The target is a Zn-ribbon domain-containing OB-fold protein from Nocardiaceae: MATVRQPDRRLVGEDWYRQTAAGIELLVSDCNTCGRRWFPPRRACSSCASTDLTRTHTGARGIAYASSKVHVGGAPWPKEYVLSYIDIDGVRVLMHTDSDQALAPDTPVTVALGHIGTDGTTELWSYTAHPVSNDVESPEVTS

The starting binder is a nanobody, numbered sequentially along its chain: EVQLVESGGGVVQPGGSLRLSCVASRIALRFFDMAWYRQTPGNQRDWLATIYRSGSIRYADSVKGRFTVSRDNAKNTVYLQMNSLRPEDTALYYCRDQFDDYWGQGTLVTVSS

Modelled complex:
């Protein structure tokens, strides 16, 4: 018998993304008339009203367009958390961000499944942005 | 300020080829999704192709198989290779970022016998 009791988890917005080895890929609508792309997916283009749309997915990498630390939390959200607009393959998407501080503009991120809040004893999970660490170019530690 | 500058337009006979360039200054194109459009007088701009920063590419049906978009991040440039040109491809060609923050001036392509 397992000795570990896992909290229940509920996915939020799971109709709008898929999980892959590369991370979370968002489901989008591509307008074949005007070239715009939309998230969440929709049946008509919000720019040109065309119904000639194709459903596809983004990649799992993006960059921060804007980011804010939220200080006024209430259940189910933490007391403080970071929200960011992430530009990813032609869409700008607001998501929770795995960071203690607001991201600088143009910070690269990956999109992955992450814990965004808790409702009672149930953890809420969704697509979240994770800042990408820069490579260390020098082998020496210069502290 | 940010500028996008198109070049490579000119006069070409039907069936010919041209390569257009879009060079950016003061932004690094590797961070942007970029698109090509064209316009004739009195008409709305037609979307032609988009290259996303992930590397995926979309084409309008009217140019699929004849036009190829690519980018060279080291040269801060996006290209449009146009093959099998037709008189109806005569237009002013523009590049722009996907979120409409920046536009180029355009480069004229004339396909004429």
């Amino acid at each position: 018998m397992a000795t570990v009791r896992q909290p229940d988890r509920r996915l939020v917005g799971e109709d709008w993304y898929r999980q892959t080895a590369a991370g979370i890929e968002l489901l989008v609508s591509d307008c074949n008339t005007c070239g715009r792309r939309w998230f969440p997916p929709r049946r008509a283009c919000s720019s040109c009203a065309s119904t000639d749309l194709t459903r596809t997915h983004t990649g799992a990498r993006g960059i921060a367009y804007a980011s804010s630390k939220v200080h006024v939390g209430g259940a189910p959200w933490p007391k403080e958390y970071v929200l960011s607009y992430i530009d990813i393959d032609g869409v700008r998407v607001l998501m929770h961000t795995d960071s203690d501080q607001a991201l600088a503009p143009d910070t690269p991120v990956t999109v992955a499944l992450g814990h965004i809040g808790t409702d009672g004893t149930t953890e809420l999970w969704s697509y979240t942005a994770h800042p990408v660490s820069n490579d260390v170019e020098s082998p020496e530690v210069t502290s | 300020e940010v500028q996008l500058v198109e070049s490579g337009g000119g006069v070409v006979q039907p069936g010919g080829s041209l390569r257009l360039s879009c060079v950016a200054s003061r932004i690094a194109l590797r961070f942007f999704d970029m698109a090509w459009y064209r316009q004739t007088p009195g008409n709305q701009r037609d979307w032609l192709a988009t290259i996303y920063r992930s590397g995926s590419i979309r084409y309008a049906d009217s140019v699929k198989g004849r036009f190829t978009v690519s980018r060279d991040n080291a040269k801060n440039t996006v290209y449009l290779q146009m093959n099998s040109l037709r008189p109806e491809d005569t237009a002013l060609y523009y590049c722009r970022d996907q979120f409409d923050d920046y536009w180029g001036q355009g480069t004229l392509v004339t396909v004429s016998s």

The site combined target residues 30–37, including the basic R36 and R37, with I63 and the 87–92 stretch, where the acidic D89 sits in a loop. All three CDRs made contact, and framework W47 lay against target C34 and G35. Every structure and outcome here was computed, not measured.

The first trial was Y52S/R53Y in CDR2. Y52 had rested on target R37, D89 and G90, while R53 grazed I63 and D87. With these swaps, the predicted interaction was badly undermined, so the parent sequence (the best so far) stayed. The variant could not be placed reliably, perhaps because serine left the ring's space empty.

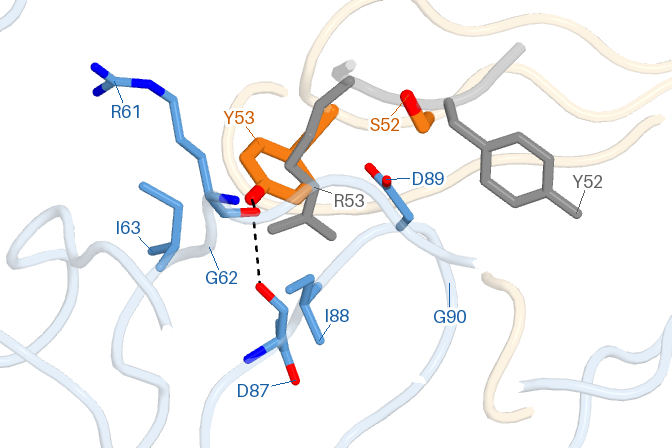
Y52S/R53Y near target I63, D87, D89 and G90, with old side chains gray, new ones orange and target residues blue. Dashes in these pictures mark polar contacts in a single prediction; the text counts only contacts that most of the models share.

Next came F31D/T50S. CDR1's F31 had leaned on target I63, and CDR2's T50 had brushed G35. The pair had essentially no effect on predicted binding and was dropped. D31 only skimmed I63 and S50 still brushed G35, suggesting that the phenyl contact mattered little here.

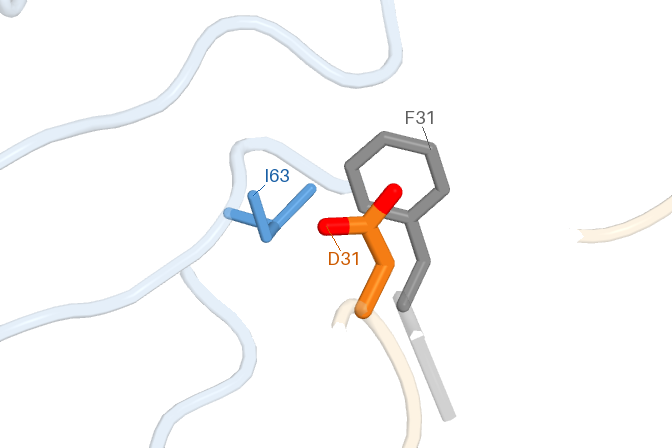
F31D beside target I63.

In S56N/F99W, CDR2's S56 had lacked a stable partner, and CDR3's F99 had covered target G90, V91 and R92. My read: probably a gain in predicted affinity, and this became the parent sequence. N56 lay against target D89 and hydrogen-bonded to it, while W99 covered the same patch as before. The amide's longer reach or the larger ring may have outweighed losses elsewhere, including D33's hydrogen bond to target G90.

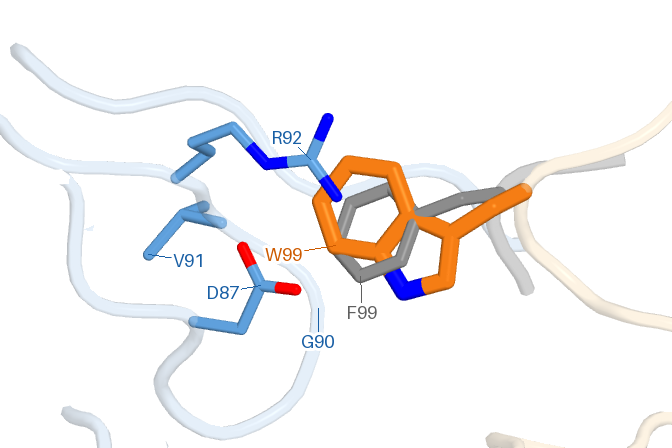
F99W against target D87, G90, V91 and R92.

F32A/Q98M changed a CDR1 residue with no lasting contact and a CDR3 glutamine hydrogen-bonded to the backbone of target G35. Once they were made, the modelled interaction was strengthened, and both carried forward. A32 stayed uninvolved, while M98 settled against target R36 and hydrogen-bonded to it through its own backbone. Methionine plausibly suits arginine's nonpolar stem, though an indirect effect of A32 was also possible.

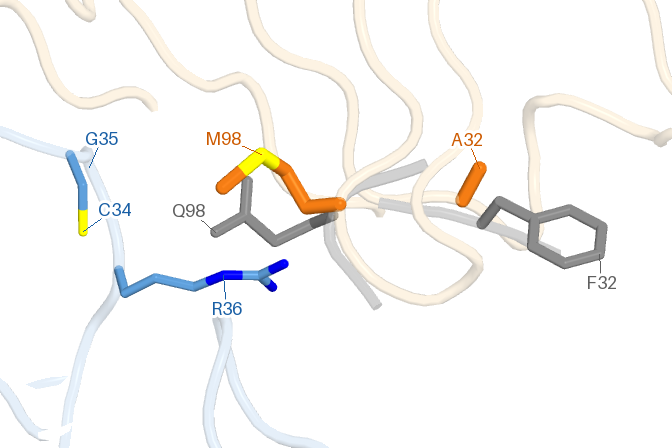
F32A/Q98M with target C34, G35 and R36.

The next trial was R58Q/D101I. CDR2's R58 had salt-bridged target D30 and hydrogen-bonded to the C31 and G35 backbone, despite nearby R37. CDR3's D101 had paired with target R36. The swaps sharply weakened predicted binding and were discarded. No dependable pose emerged, plausibly because both salt bridges went at once.

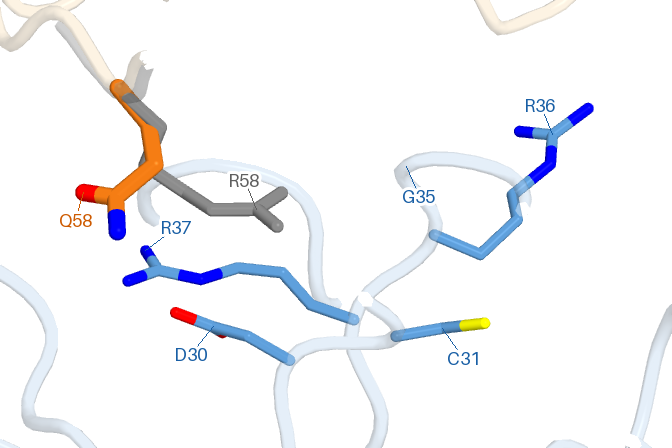
R58Q laid onto the earlier design's pose, near target D30, C31, G35, R36 and R37.

Y52I/R53N replaced the tyrosine over target D89 and G90 and an arginine that by then touched I63 and salt-bridged D87. My read: probably a large loss in predicted affinity, so the parent sequence stood. The binder found no convincing placement. Branched isoleucine may be a poor substitute for a flat ring, but N53 confounded the comparison.

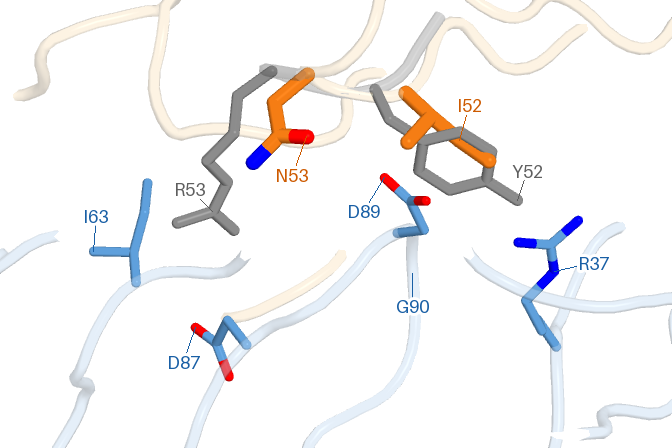
Y52I/R53N near target I63, D87, D89 and G90.

Y52L/R53K altered the same residues, with the same target partners. The computed interaction was severely undermined, and neither swap was kept. L52 still touched target D89 and G90, and K53 kept the D87 salt bridge. However, K53 lost I63, and binder N56, M98 and W99 all gave up contacts, so similar chemistry apparently did not preserve the wider fit.

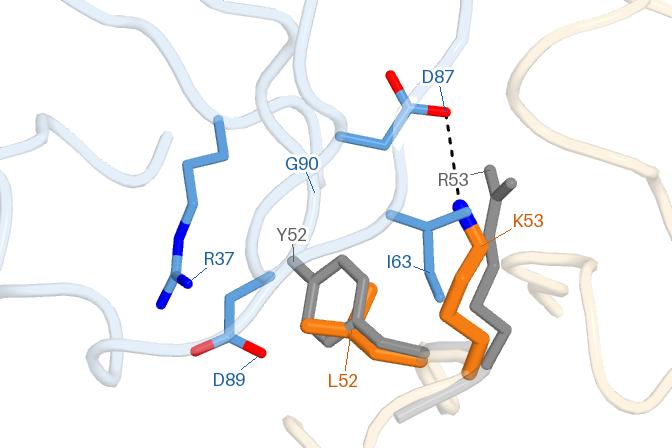
Y52L/R53K near target I63, D87, D89 and G90.

In N56D/R96T, N56 had been hydrogen-bonded to target D89, and CDR3's R96 had sat near the like-charged R36. The pair greatly weakened modelled binding and was rejected. Neither new residue held a contact. Aspartate probably turned a hydrogen bond into repulsion from D89, and any relief from removing R96 did not compensate.

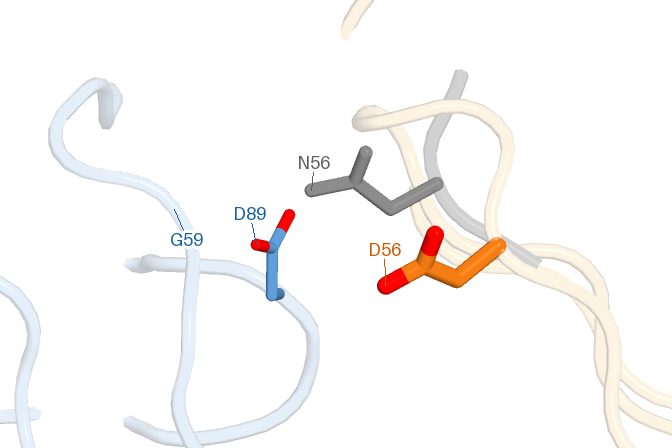
N56D near target G59 and D89.

Then came S54N/W99Y. CDR2's S54 had hydrogen-bonded to target D89, and W99 had spanned D87, G90, V91 and R92. I read this as a probable loss in predicted affinity, leaving the parent sequence unchanged. N54 kept the D89 bond and added one to the target's R61 backbone, but Y99 retained only D87. The reduced coverage likely cost more than the new bond returned.

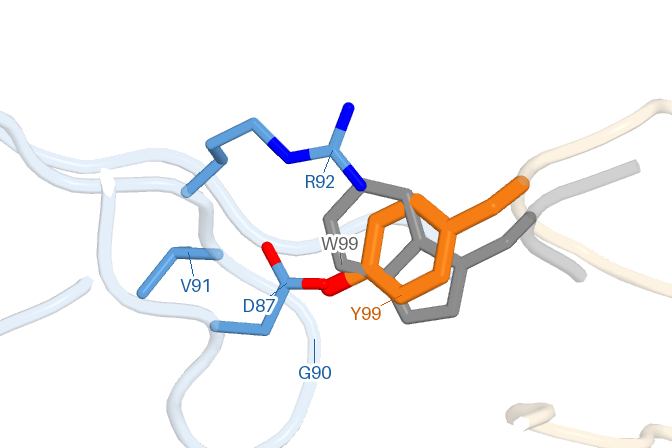
W99Y beside target D87, G90, V91 and R92.

Y52E/N56S changed the ring on target D89 and G90 along with the amide bonded to D89. With both made, the predicted interaction was heavily undermined, and they were dropped. No trustworthy pose was found. Serine 56 had been tolerated at the start, so I suspect glutamate, which removed the ring and brought negative charge toward D89.

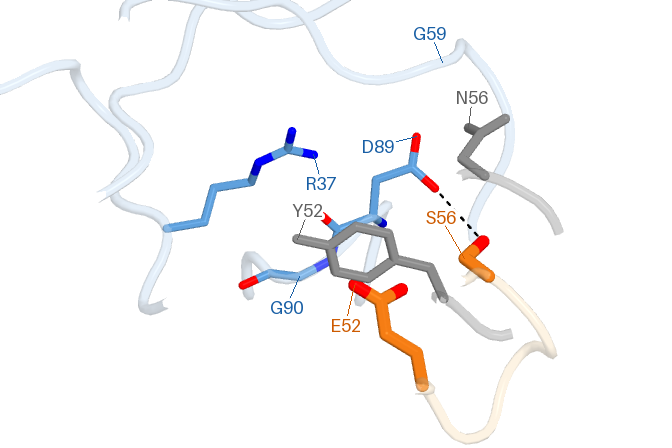
Y52E/N56S near target R37, G59, D89 and G90.

In D33T/R53K, CDR1's D33 had only grazed target G90, while R53 had engaged I63 and D87. The swaps weakened predicted binding drastically and were not kept. The complex could not be modelled with confidence. The contacts did not explain this well, since D33 touched so little and K53 had allowed a pose earlier.

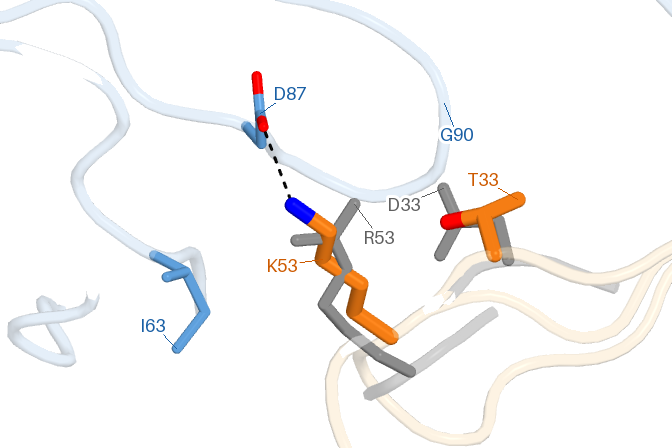
D33T/R53K near target I63, D87 and G90.

R53A/S54V replaced that same arginine, on target I63 and D87, and the serine bonded to D89. My read: probably higher predicted affinity, and this became the parent sequence. A53 just brushed I63, while V54 nestled against target R61, G62 and I63, its backbone hydrogen-bonding to R61. That nonpolar fit may have repaid the lost polar contacts. The D87 salt bridge was evidently dispensable, at least alongside valine.

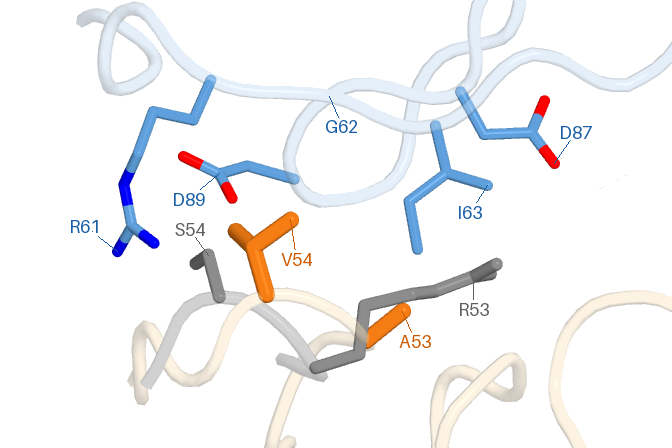
R53A/S54V with target R61, G62, I63, D87 and D89.

Y52I/W99F changed the rings lying on target D89 and G90 and on D87, G90, V91 and R92, respectively. The modelled interaction was deeply undermined, so the parent sequence stayed. No reliable placement resulted. Phenylalanine 99 had supported a pose in the starting design, making the missing tyrosine the likelier cause.

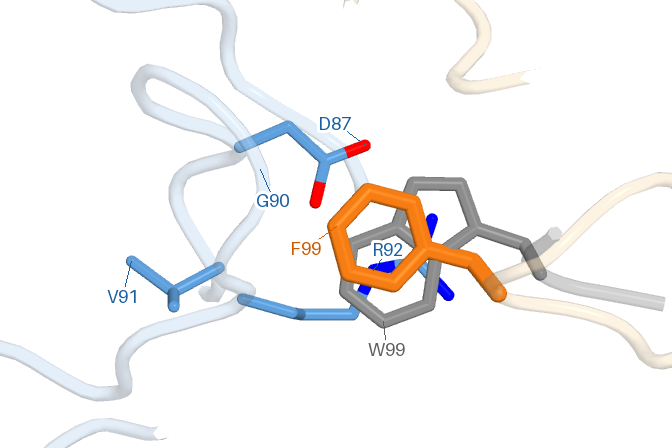
W99F near target D87, G90, V91 and R92.

N56R/W99F replaced the amide on target D89 and the tryptophan over the D87–R92 patch. The pair strongly weakened predicted binding and was discarded. R56 salt-bridged D89 and F99 touched the same residues as tryptophan had, but M98 lost its backbone bond to target R36. A bulkier 56 or smaller 99 may have shifted the binder, though the contacts hardly accounted for so large a drop.

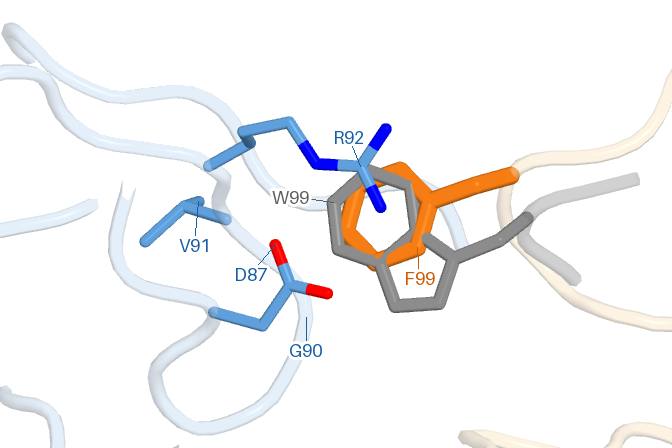
W99F against target D87, G90, V91 and R92.

In D33S/D101I, the two aspartates had only lightly touched target G90 and R36, respectively. My read: probably a steep loss in predicted affinity, so neither carried forward. Both replacements were out of steady contact, and the hydrogen bonds from M98 to target R36 and from framework Y37 to the target's C34 backbone disappeared. The aspartates may have helped position the loops or offset nearby positive charge.

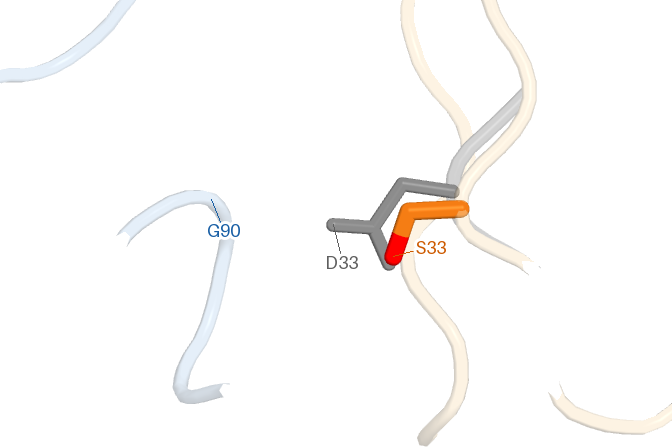
D33S near target G90.

The best design overall carried F32A/R53A/S54V/S56N/Q98M/F99W. It was predicted to bind far better than the start, with a confidently modelled interface: EVQLVESGGGVVQPGGSLRLSCVASRIALRFADMAWYRQTPGNQRDWLATIYAVGNIRYADSVKGRFTVSRDNAKNTVYLQMNSLRPEDTALYYCRDMWDDYWGQGTLVTVSS

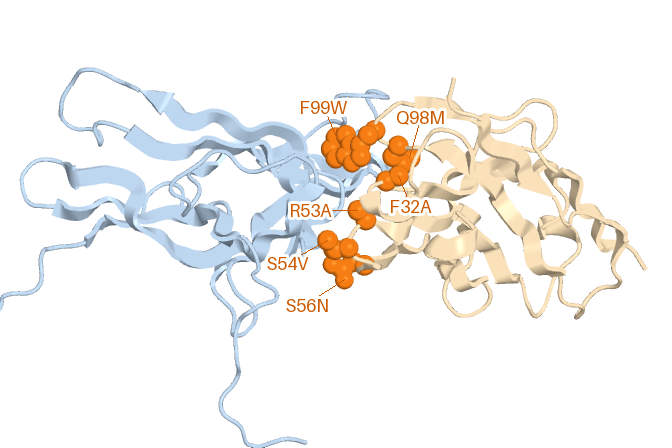
The final complex, with the target pale blue, the binder pale orange and side chains that differ from the start as orange spheres.

For this target, the predictions favored aromatic cover over the loop around G90: tyrosine at binder position 52 and tryptophan at 99. They also favored a neutral amide at 56 for target D89, a compact nonpolar residue at 54 against R61–I63 with alanine beside it at 53, and methionine at 98 along R36. Binder R58 stayed paired with target D30, and framework Y37 and W47, never varied, met the target around C34.

The predictions disfavored replacing Y52 or R58, placing either charge at 56, shrinking W99, and removing D33 or D101 despite their light contacts. Because every swap came paired with another, these are inferences about individual positions. Across the trials, a close overall fit appeared to count for more than an extra salt bridge.